User: The target is a bacterial SET domain-containing protein, possibly a single domain of it: MPLDLVNSSDSHPVTDNASETARHPRYYHKLCPPFLNEPTRDKVQVIRTHDGKGEGLISLVDVAEGEVVFRFFGPVQSEQSLFTLQQAPGHYVSDPLVMGKVLHSCDPNMACDMSTLTFTARRDIKAGEFLTMDYETTEDELFRSFTCGCGAETCRGAIRGRAFRRP

The starting design is a 79-residue minibinder: MKIKDLNENDEFFIELRKHLGEEAYEKLKKKFKKKGYISKLEQRFYRFMVAIAEQAKEKGKEFDFEKQLKVIEDSVKNA

The two are predicted to dock like this:
């Protein structure tokens, strides 16, 4: 899972892809059969994060608590890498197009179900918000540990993976 | 479950050739012919690779064919 940027609270949406939205609403190539709730550019936008070091996702629409934000797809590889999420030990879904750009928050607005490859809203999400998940809900060990600056009251600081969290 | 004969006019092969380039396409064609079969799941993975290549081109970034091929091969073995 990419750790290039961890900051949902300091976001300022910056977009230059309005023409891309008009011409190419899907993130997956037209050769890929469409699937229910896949991410589209009219609903989810890839943007550079505030510090310019990586990418994140923002919602372009309001999403009510409990609703699906998007579903994703990718090959399942045996080793962790920058753009993977763990399905099980030794089974990592790889999606550098969309899913792999979801940023971490210790108090995220999405929950990820790796059995259905689905992000759902943990609370109401307003258009313009960065889309975040808690990496420690899927990853036993992070590909790259980091110090979180999400700003949440419950921020855990050091994020290494759920295997390192003490009961 | 069955490979259609390697019909290079099929959109699947046209898009692979277009987005991955001649060298990569010929390697894949040889691999498919040797294997004799491409599952629907494998086809989805290769279609996904095209999406990655297209995004890299749009962003002016380099596409690493060999890395993505290893991901697909690993994924097939785990399926």
């Amino acid at each position: 899972m990419p750790l290039d940027l961890v900051n949902s609270s300091d976001s300022h949406p910056v977009t230059d892809n309005a023409s891309e939205t008009a011409r190419h609403p899907r993130y997956y190539h037209k050769l890929c059969p469409p699937f229910l709730n896949e991410p589209t550019r009219d609903k989810v936008q890839v943007i550079r994060t505030h510090d310019g070091k990586g990418e994140g996702l923002i919602s372009l629409v309001d999403v009510a608590e409990g609703e699906v934000v998007f579903r994703f797809f990718g090959p399942v590889q045996s080793e962790q890498s920058l753009f993977t999420l763990q399905q099980a030990p030794g089974h990592y879904v790889s999606d550098p197009l969309v899913m792999g750009k979801v940023l971490h928050s210790c108090d995220p607005n999405m929950a990820c179900d790796m059995s259905t490859l689905t992000f759902t809203a943990r609370r109401d999400i307003k258009a313009g918000e960065f889309l975040t998940m808690d990496y420690e809900t899927t990853e036993d060990e992070l590909f790259r540990s980091f110090t979180c600056g999400c700003g949440a009251e419950t921020c855990r600081g050091a994020i290494r993976g759920r295997a390192f969290r003490r009961p | 479950m069955k490979i259609k004969d390697l019909n290079e006019n099929d959109e699947f092969f046209i898009e692979l050739r277009k987005h991955l380039g001649e060298e990569a396409y010929e390697k894949l064609k040889k691999k498919f012919k040797k294997k004799g079969y491409i599952s629907k799941l494998e086809q989805r993975f290769y279609r996904f690779m095209v999406a990655i290549a297209e995004q890299a081109k749009e962003k002016g970034k380099e596409f690493d064919f060999e890395k993505q091929l290893k991901v697909i091969e690993d994924s097939v073995k785990n399926a």

Where does it sit?

Advisor: Mostly against target loops. Binder helix 1 meets target H29 and L31, while helix 4 follows target P75 to S78. Helix 3 supplies the center, setting F48 among target Y28, F73 to P75 and D95 to L97. All binding outcomes here, like the structures, come from prediction rather than measurement.

User: What does V71->I do in step 1?

Advisor: Binder V71, on helix 4, rests against target P75 and Q77. The edit leaves the prediction about level, so the start remains the running best. Isoleucine touches the same residues, suggesting that its extra carbon fits but adds little.

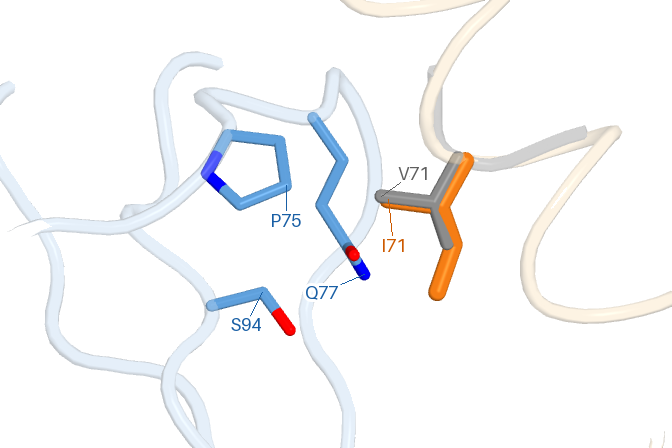
V71->I near target P75, Q77 and S94, with the old side chain gray, the new one orange and target residues blue. In every panel, a dashed line is a polar contact in that particular model; the text goes by what most predictions agree on, which may be fewer bonds.

User: And step 2, R47->E + I52->L + Q55->L?

Advisor: On binder helix 3, R47 touches target L31 and C32, I52 touches target P96 and L97, and Q55 also meets L97. Together the edits are predicted to destabilize the complex greatly and are dropped. The variant has no reliable placement, and the charge reversal cannot be separated from the two leucines here.

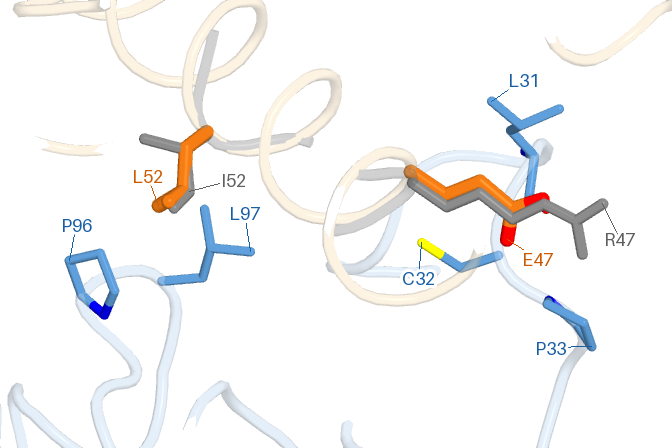
R47->E + I52->L overlaid on the earlier pose, near target L31, C32, P96 and L97.

User: What about V71->K in step 3?

Advisor: Lysine replaces the valine beside target P75 and Q77. It comes out far behind in the prediction, so valine stays. Its contacts are uncertain, but a long, charged side chain probably suits the nonpolar proline ring poorly.

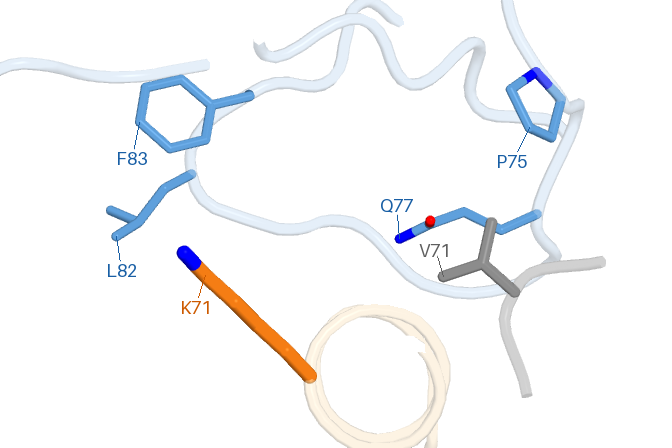
V71->K overlaid on the earlier pose, near target P75, Q77, L82 and F83.

User: How does step 4, D74->H, fare?

Advisor: Binder D74, on helix 4, lies against target Q77 and S78 and hydrogen bonds to the serine's side chain and backbone. Histidine is expected to hurt and is not kept. The resulting pose is uncertain, though a bulkier ring plausibly cannot reproduce the bonds a compact carboxylate accepts.

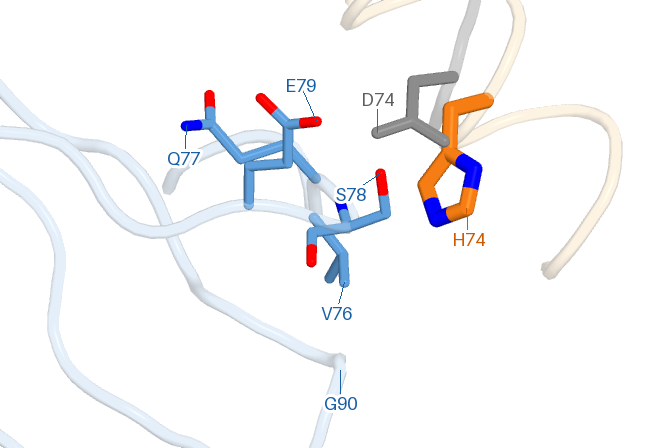
D74->H beside target V76, Q77, S78 and E79.

User: Step 5 is V71->N. What happens?

Advisor: The valine against target P75 and Q77 becomes a polar residue of similar size. This is predicted to destabilize the complex severely, and the start stays in place. No dependable pose emerges, but alongside isoleucine and lysine, the result suggests that this position needs a nonpolar side chain.

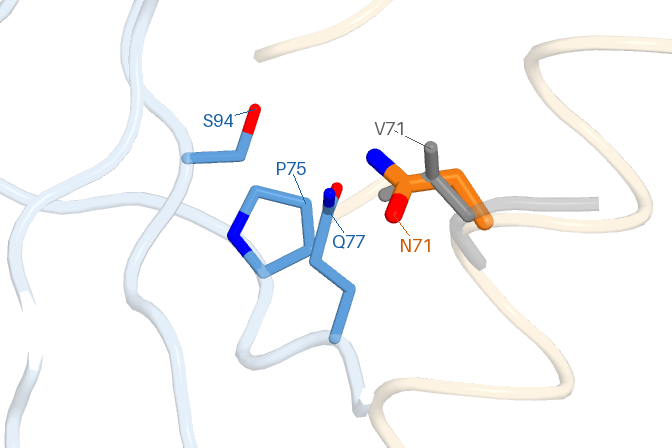
V71->N overlaid on the earlier pose, near target P75, Q77 and S94.

User: What about step 6, H19->E + R47->K + Q55->Y?

Advisor: Binder H19, on helix 1, touches and hydrogen bonds to target H29. Binder R47 meets target L31 and C32, and binder Q55 meets target L97. The combination comes out ahead in the prediction and becomes the running best.

Binder Y55 keeps the L97 contact and hydrogen bonds to target E55, as suits an aromatic ring tipped with a hydroxyl. Binder E19 only grazes H29, and K47 retains L31. Elsewhere, binder E15 gains a salt bridge to target K30, and binder K61 replaces K59 in bridging to target E55. Binder K59 also leaves the like charge of target K101, while V71 loses target Q77. This step alone cannot credit any one edit.

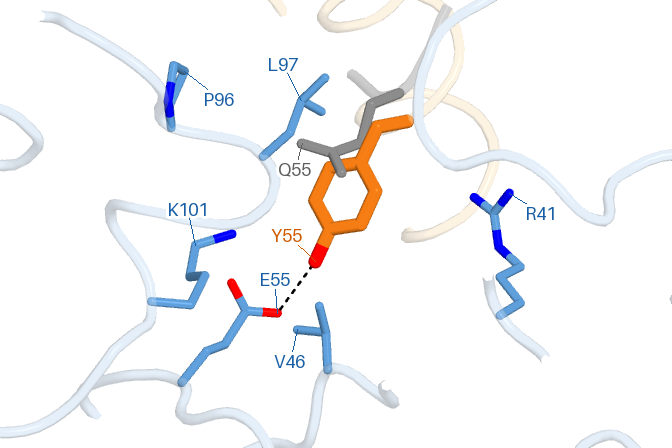
Q55->Y among target R41, E55, P96, L97 and K101.

User: And E15->D + F45->H + S75->A in step 7?

Advisor: Binder E15 lies along target H29 to L31, with a hydrogen bond to H29 and the bridge to K30. Binder F45 covers target F73 and P75, and binder S75 touches P75 and bonds to the backbone of target V76. The set is expected to hurt badly and is discarded. With no trustworthy pose, shorter reach, weaker nonpolar packing and the missing hydroxyl all remain possible causes.

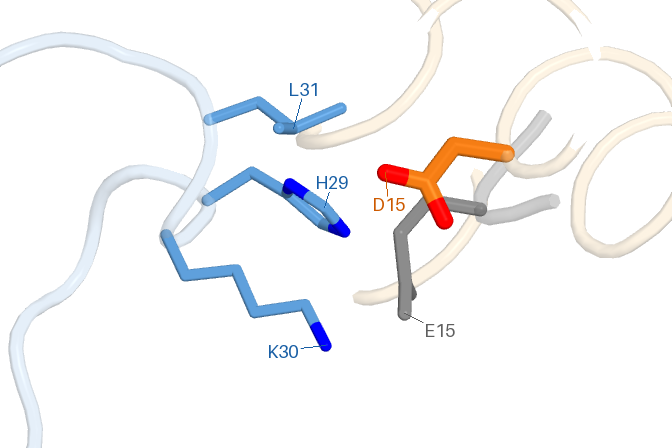
E15->D beside target H29, K30 and L31.

User: What comes of step 8, E11->D + E54->D + V71->K?

Advisor: Binder E11, E54 and V71 touch target L31, H29 and P75, respectively. The variant falls far behind the running best in the prediction and is set aside. It cannot be placed reliably. Given step 3, the lysine could account for the loss, so little follows about the shortened acids.

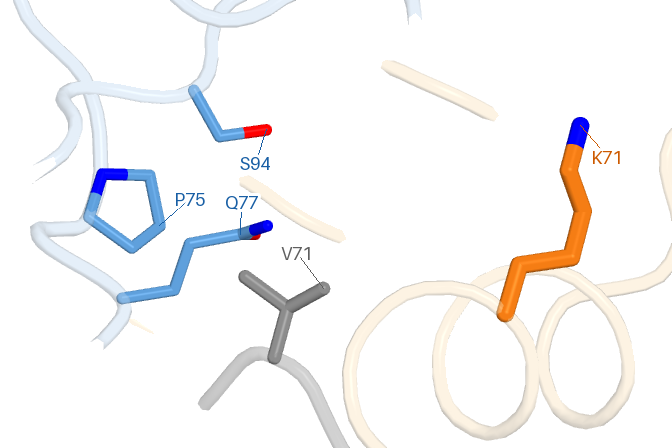
V71->K overlaid on the earlier pose, beside target P75, Q77 and S94.

User: How about Y55->Q in step 9?

Advisor: Binder Y55 leans on target L97 and bonds to target E55. Restoring glutamine is predicted to destabilize the complex strongly, so tyrosine stays. Glutamine still touches L97 and bonds to target K101 instead, while binder K59 and V71 regain target E55 and Q77, respectively. These contacts apparently cannot replace the tyrosine's broad ring and its bond to E55.

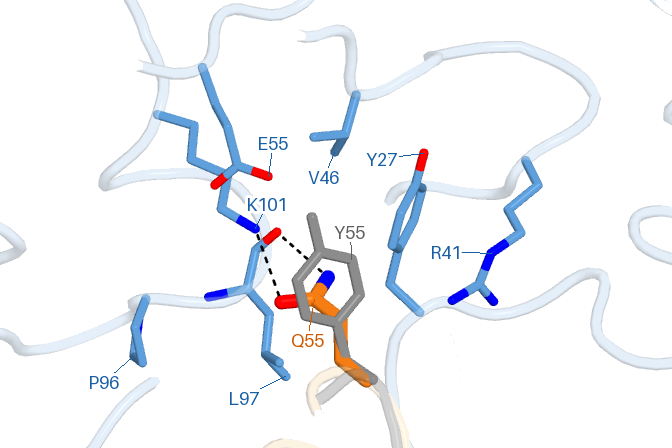
Y55->Q among target E55, P96, L97 and K101.

User: What does K61->N do in step 10?

Advisor: K61, in a binder loop, forms a salt bridge with target E55. Asparagine comes out far behind in the prediction and is not adopted. It makes no lasting target contact, and binder Y55 loses its bond to E55, although V71 regains target Q77. The lysine may both pair with the acid and hold it in place for the tyrosine.

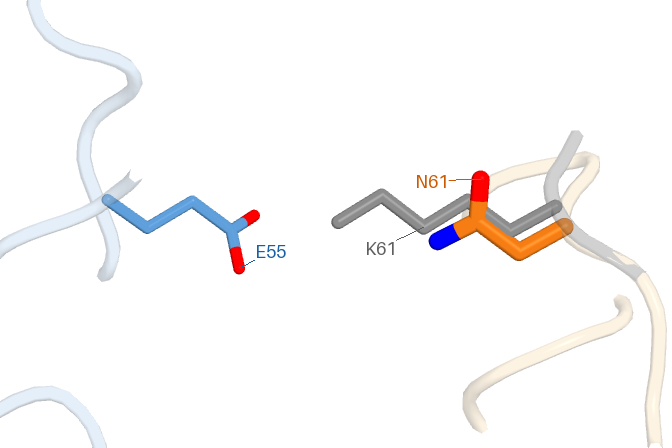
K61->N with target E55.

User: And step 11, F45->V?

Advisor: Binder F45, on helix 3, sits against target F73 and P75. Valine is expected to hurt greatly, leaving the running best unchanged. The pose is unresolved, but valine may be too short to reach this patch, and its branching near the backbone is less favorable in a helix.

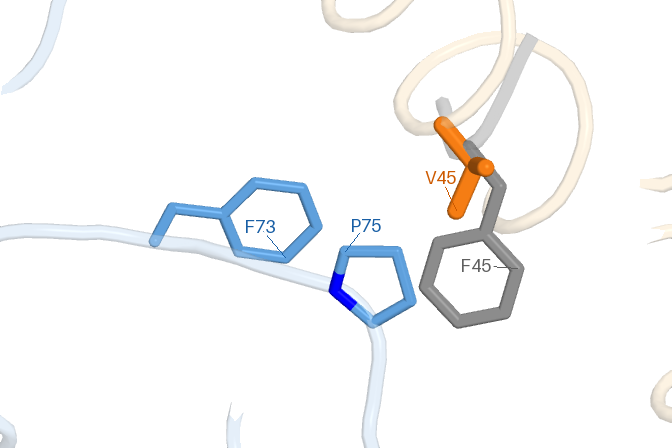
F45->V overlaid on the earlier pose, near target F73 and P75.

User: And step 12, F45->L?

Advisor: The same phenylalanine, against target F73 and P75, now becomes leucine. This is predicted to stabilize the complex and joins the running best. Leucine keeps both partners, so the contacts alone do not explain the gain. It may fit more easily than a rigid ring while reaching farther than valine.

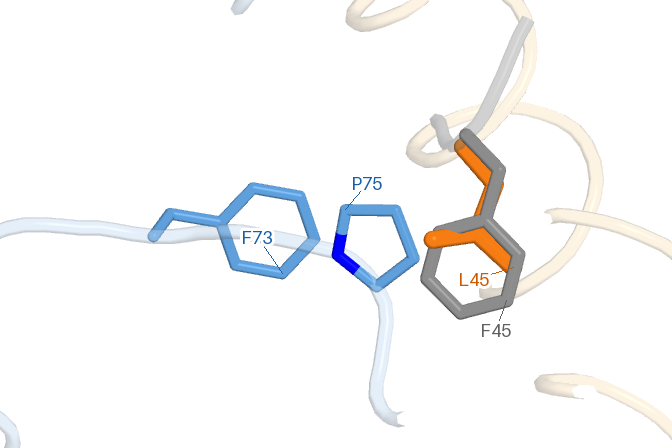
F45->L beside target F73 and P75.

User: What happens with E19->Q in step 13?

Advisor: Binder E19 only brushes target H29. Glutamine comes out behind in the prediction, so glutamate is retained. The new side chain skims H29 just as lightly, leaving no clear explanation in the contacts. A longer-range effect of the negative charge is possible.

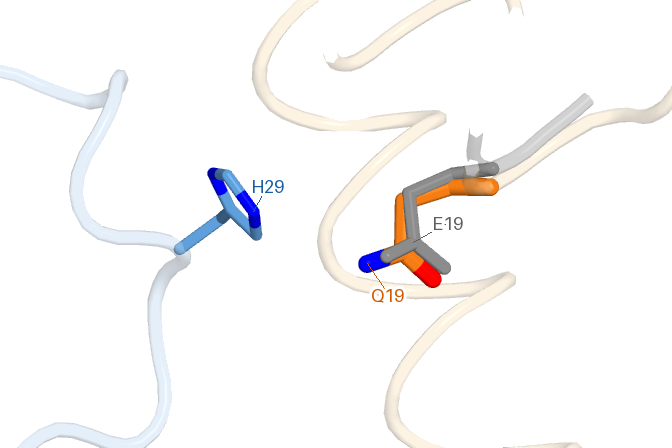
E19->Q near target H29.

User: How does K47->L fare in step 14?

Advisor: In the running best, binder K47 lies against target L31 and C32. Leucine is predicted to stabilize the complex greatly and is carried forward. It keeps those neighbors and adds target H29, while binder A51 loses target Y28 and H29, and binder E54 loses H29. This patch probably wants nonpolar surface, which leucine offers without the charge of lysine, arginine or glutamate.

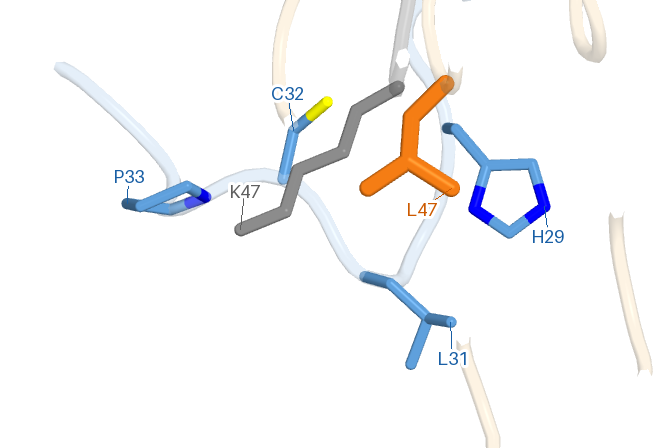
K47->L beside target H29, L31, C32 and P33.

User: What about step 15, V71->F?

Advisor: Binder V71 now touches just target P75. Phenylalanine is expected to hurt, so valine remains. The ring meets target Q77 instead of P75, suggesting that it is too large for the spot that valine and isoleucine occupy.

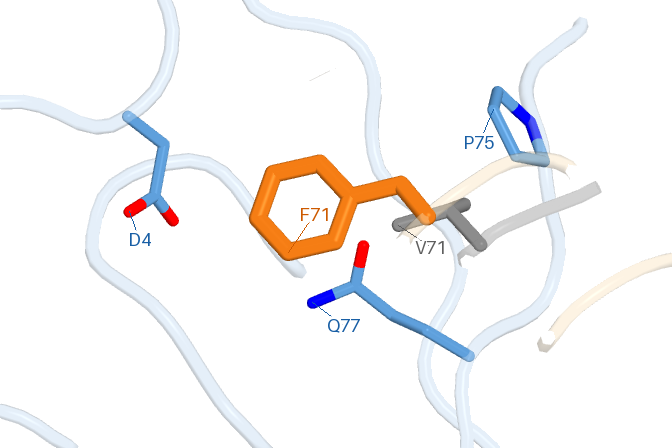
V71->F near target D4, P75 and Q77.

User: Step 16 is E11->F + F48->I + I52->Q. What follows?

Advisor: Binder E11 touches target L31, F48 fills the central site around target Y28, F73 and P96, and I52 meets target P96 and L97. The trio lands far behind in the prediction and is dropped. No pose is convincing. Losing the central ring or making its neighbor polar could be responsible, but no edit is isolated.

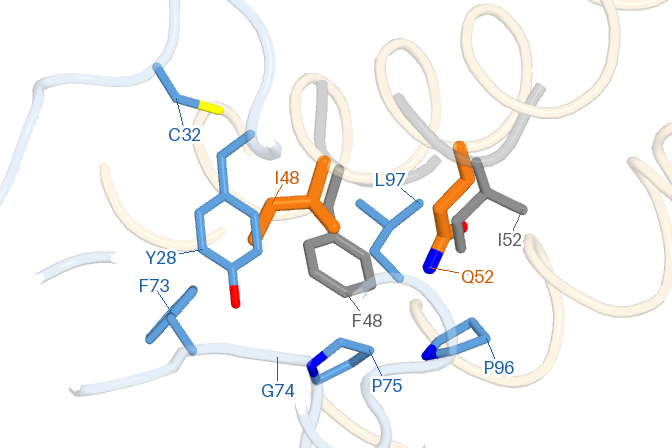
F48->I + I52->Q among target Y28, F73, P75, P96 and L97.

User: And I52->L in step 17?

Advisor: Binder I52 rests on target P96 and L97. The prediction is essentially unchanged, and the running best keeps isoleucine. Leucine covers the same residues, so either shape seems acceptable. That points toward the other edits in step 2, although the background there differs.

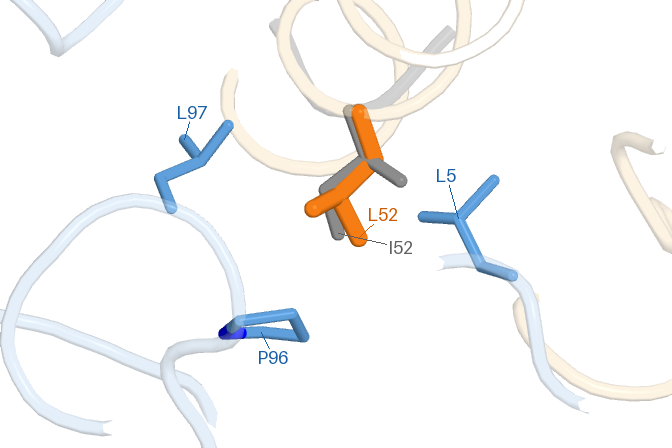
I52->L near target L5, P96 and L97.

User: Which design ranks highest overall?

Advisor: The one from step 14, far ahead of the start in the prediction and with a confidently modelled interface. Its sequence is: MKIKDLNENDEFFIELRKELGEEAYEKLKKKFKKKGYISKLEQRLYLFMVAIAEYAKEKGKEFDFEKQLKVIEDSVKNA

Relative to the start, it carries H19->E + F45->L + R47->L + Q55->Y.

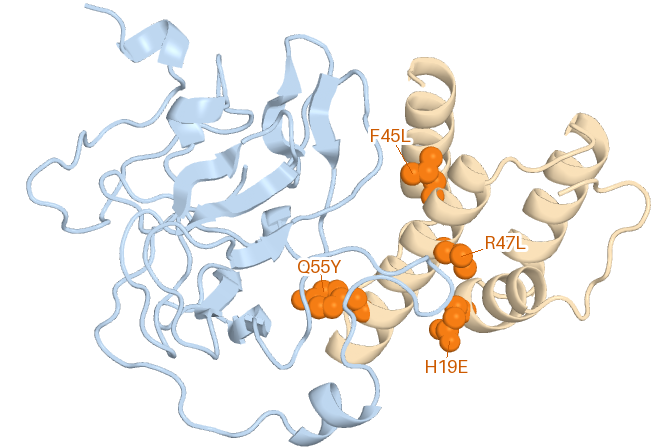
The whole final complex, with the target pale blue, the binder pale orange and side chains that differ from the start as orange spheres.

User: What does this target want from a binder?

Advisor: The predictions favor a nonpolar face on binder helix 3: leucine at 45 against target F73 and P75, leucine at 47 against target H29, L31 and C32, and isoleucine or leucine at 52 against target P96 and L97. Binder F48 sits at the center, though it is never edited alone.

Around that face, they favor binder Y55 and K61 engaging target E55 together, D74 bonding to target S78, and glutamate over glutamine at 19. Binder position 71 suits a compact hydrophobic residue, valine or isoleucine, against target P75.

The binder changes to avoid, as predicted, are polar, charged or bulky aromatic residues at 71, a side chain as short as valine at 45, histidine at 74, and the loss of either Y55 or K61.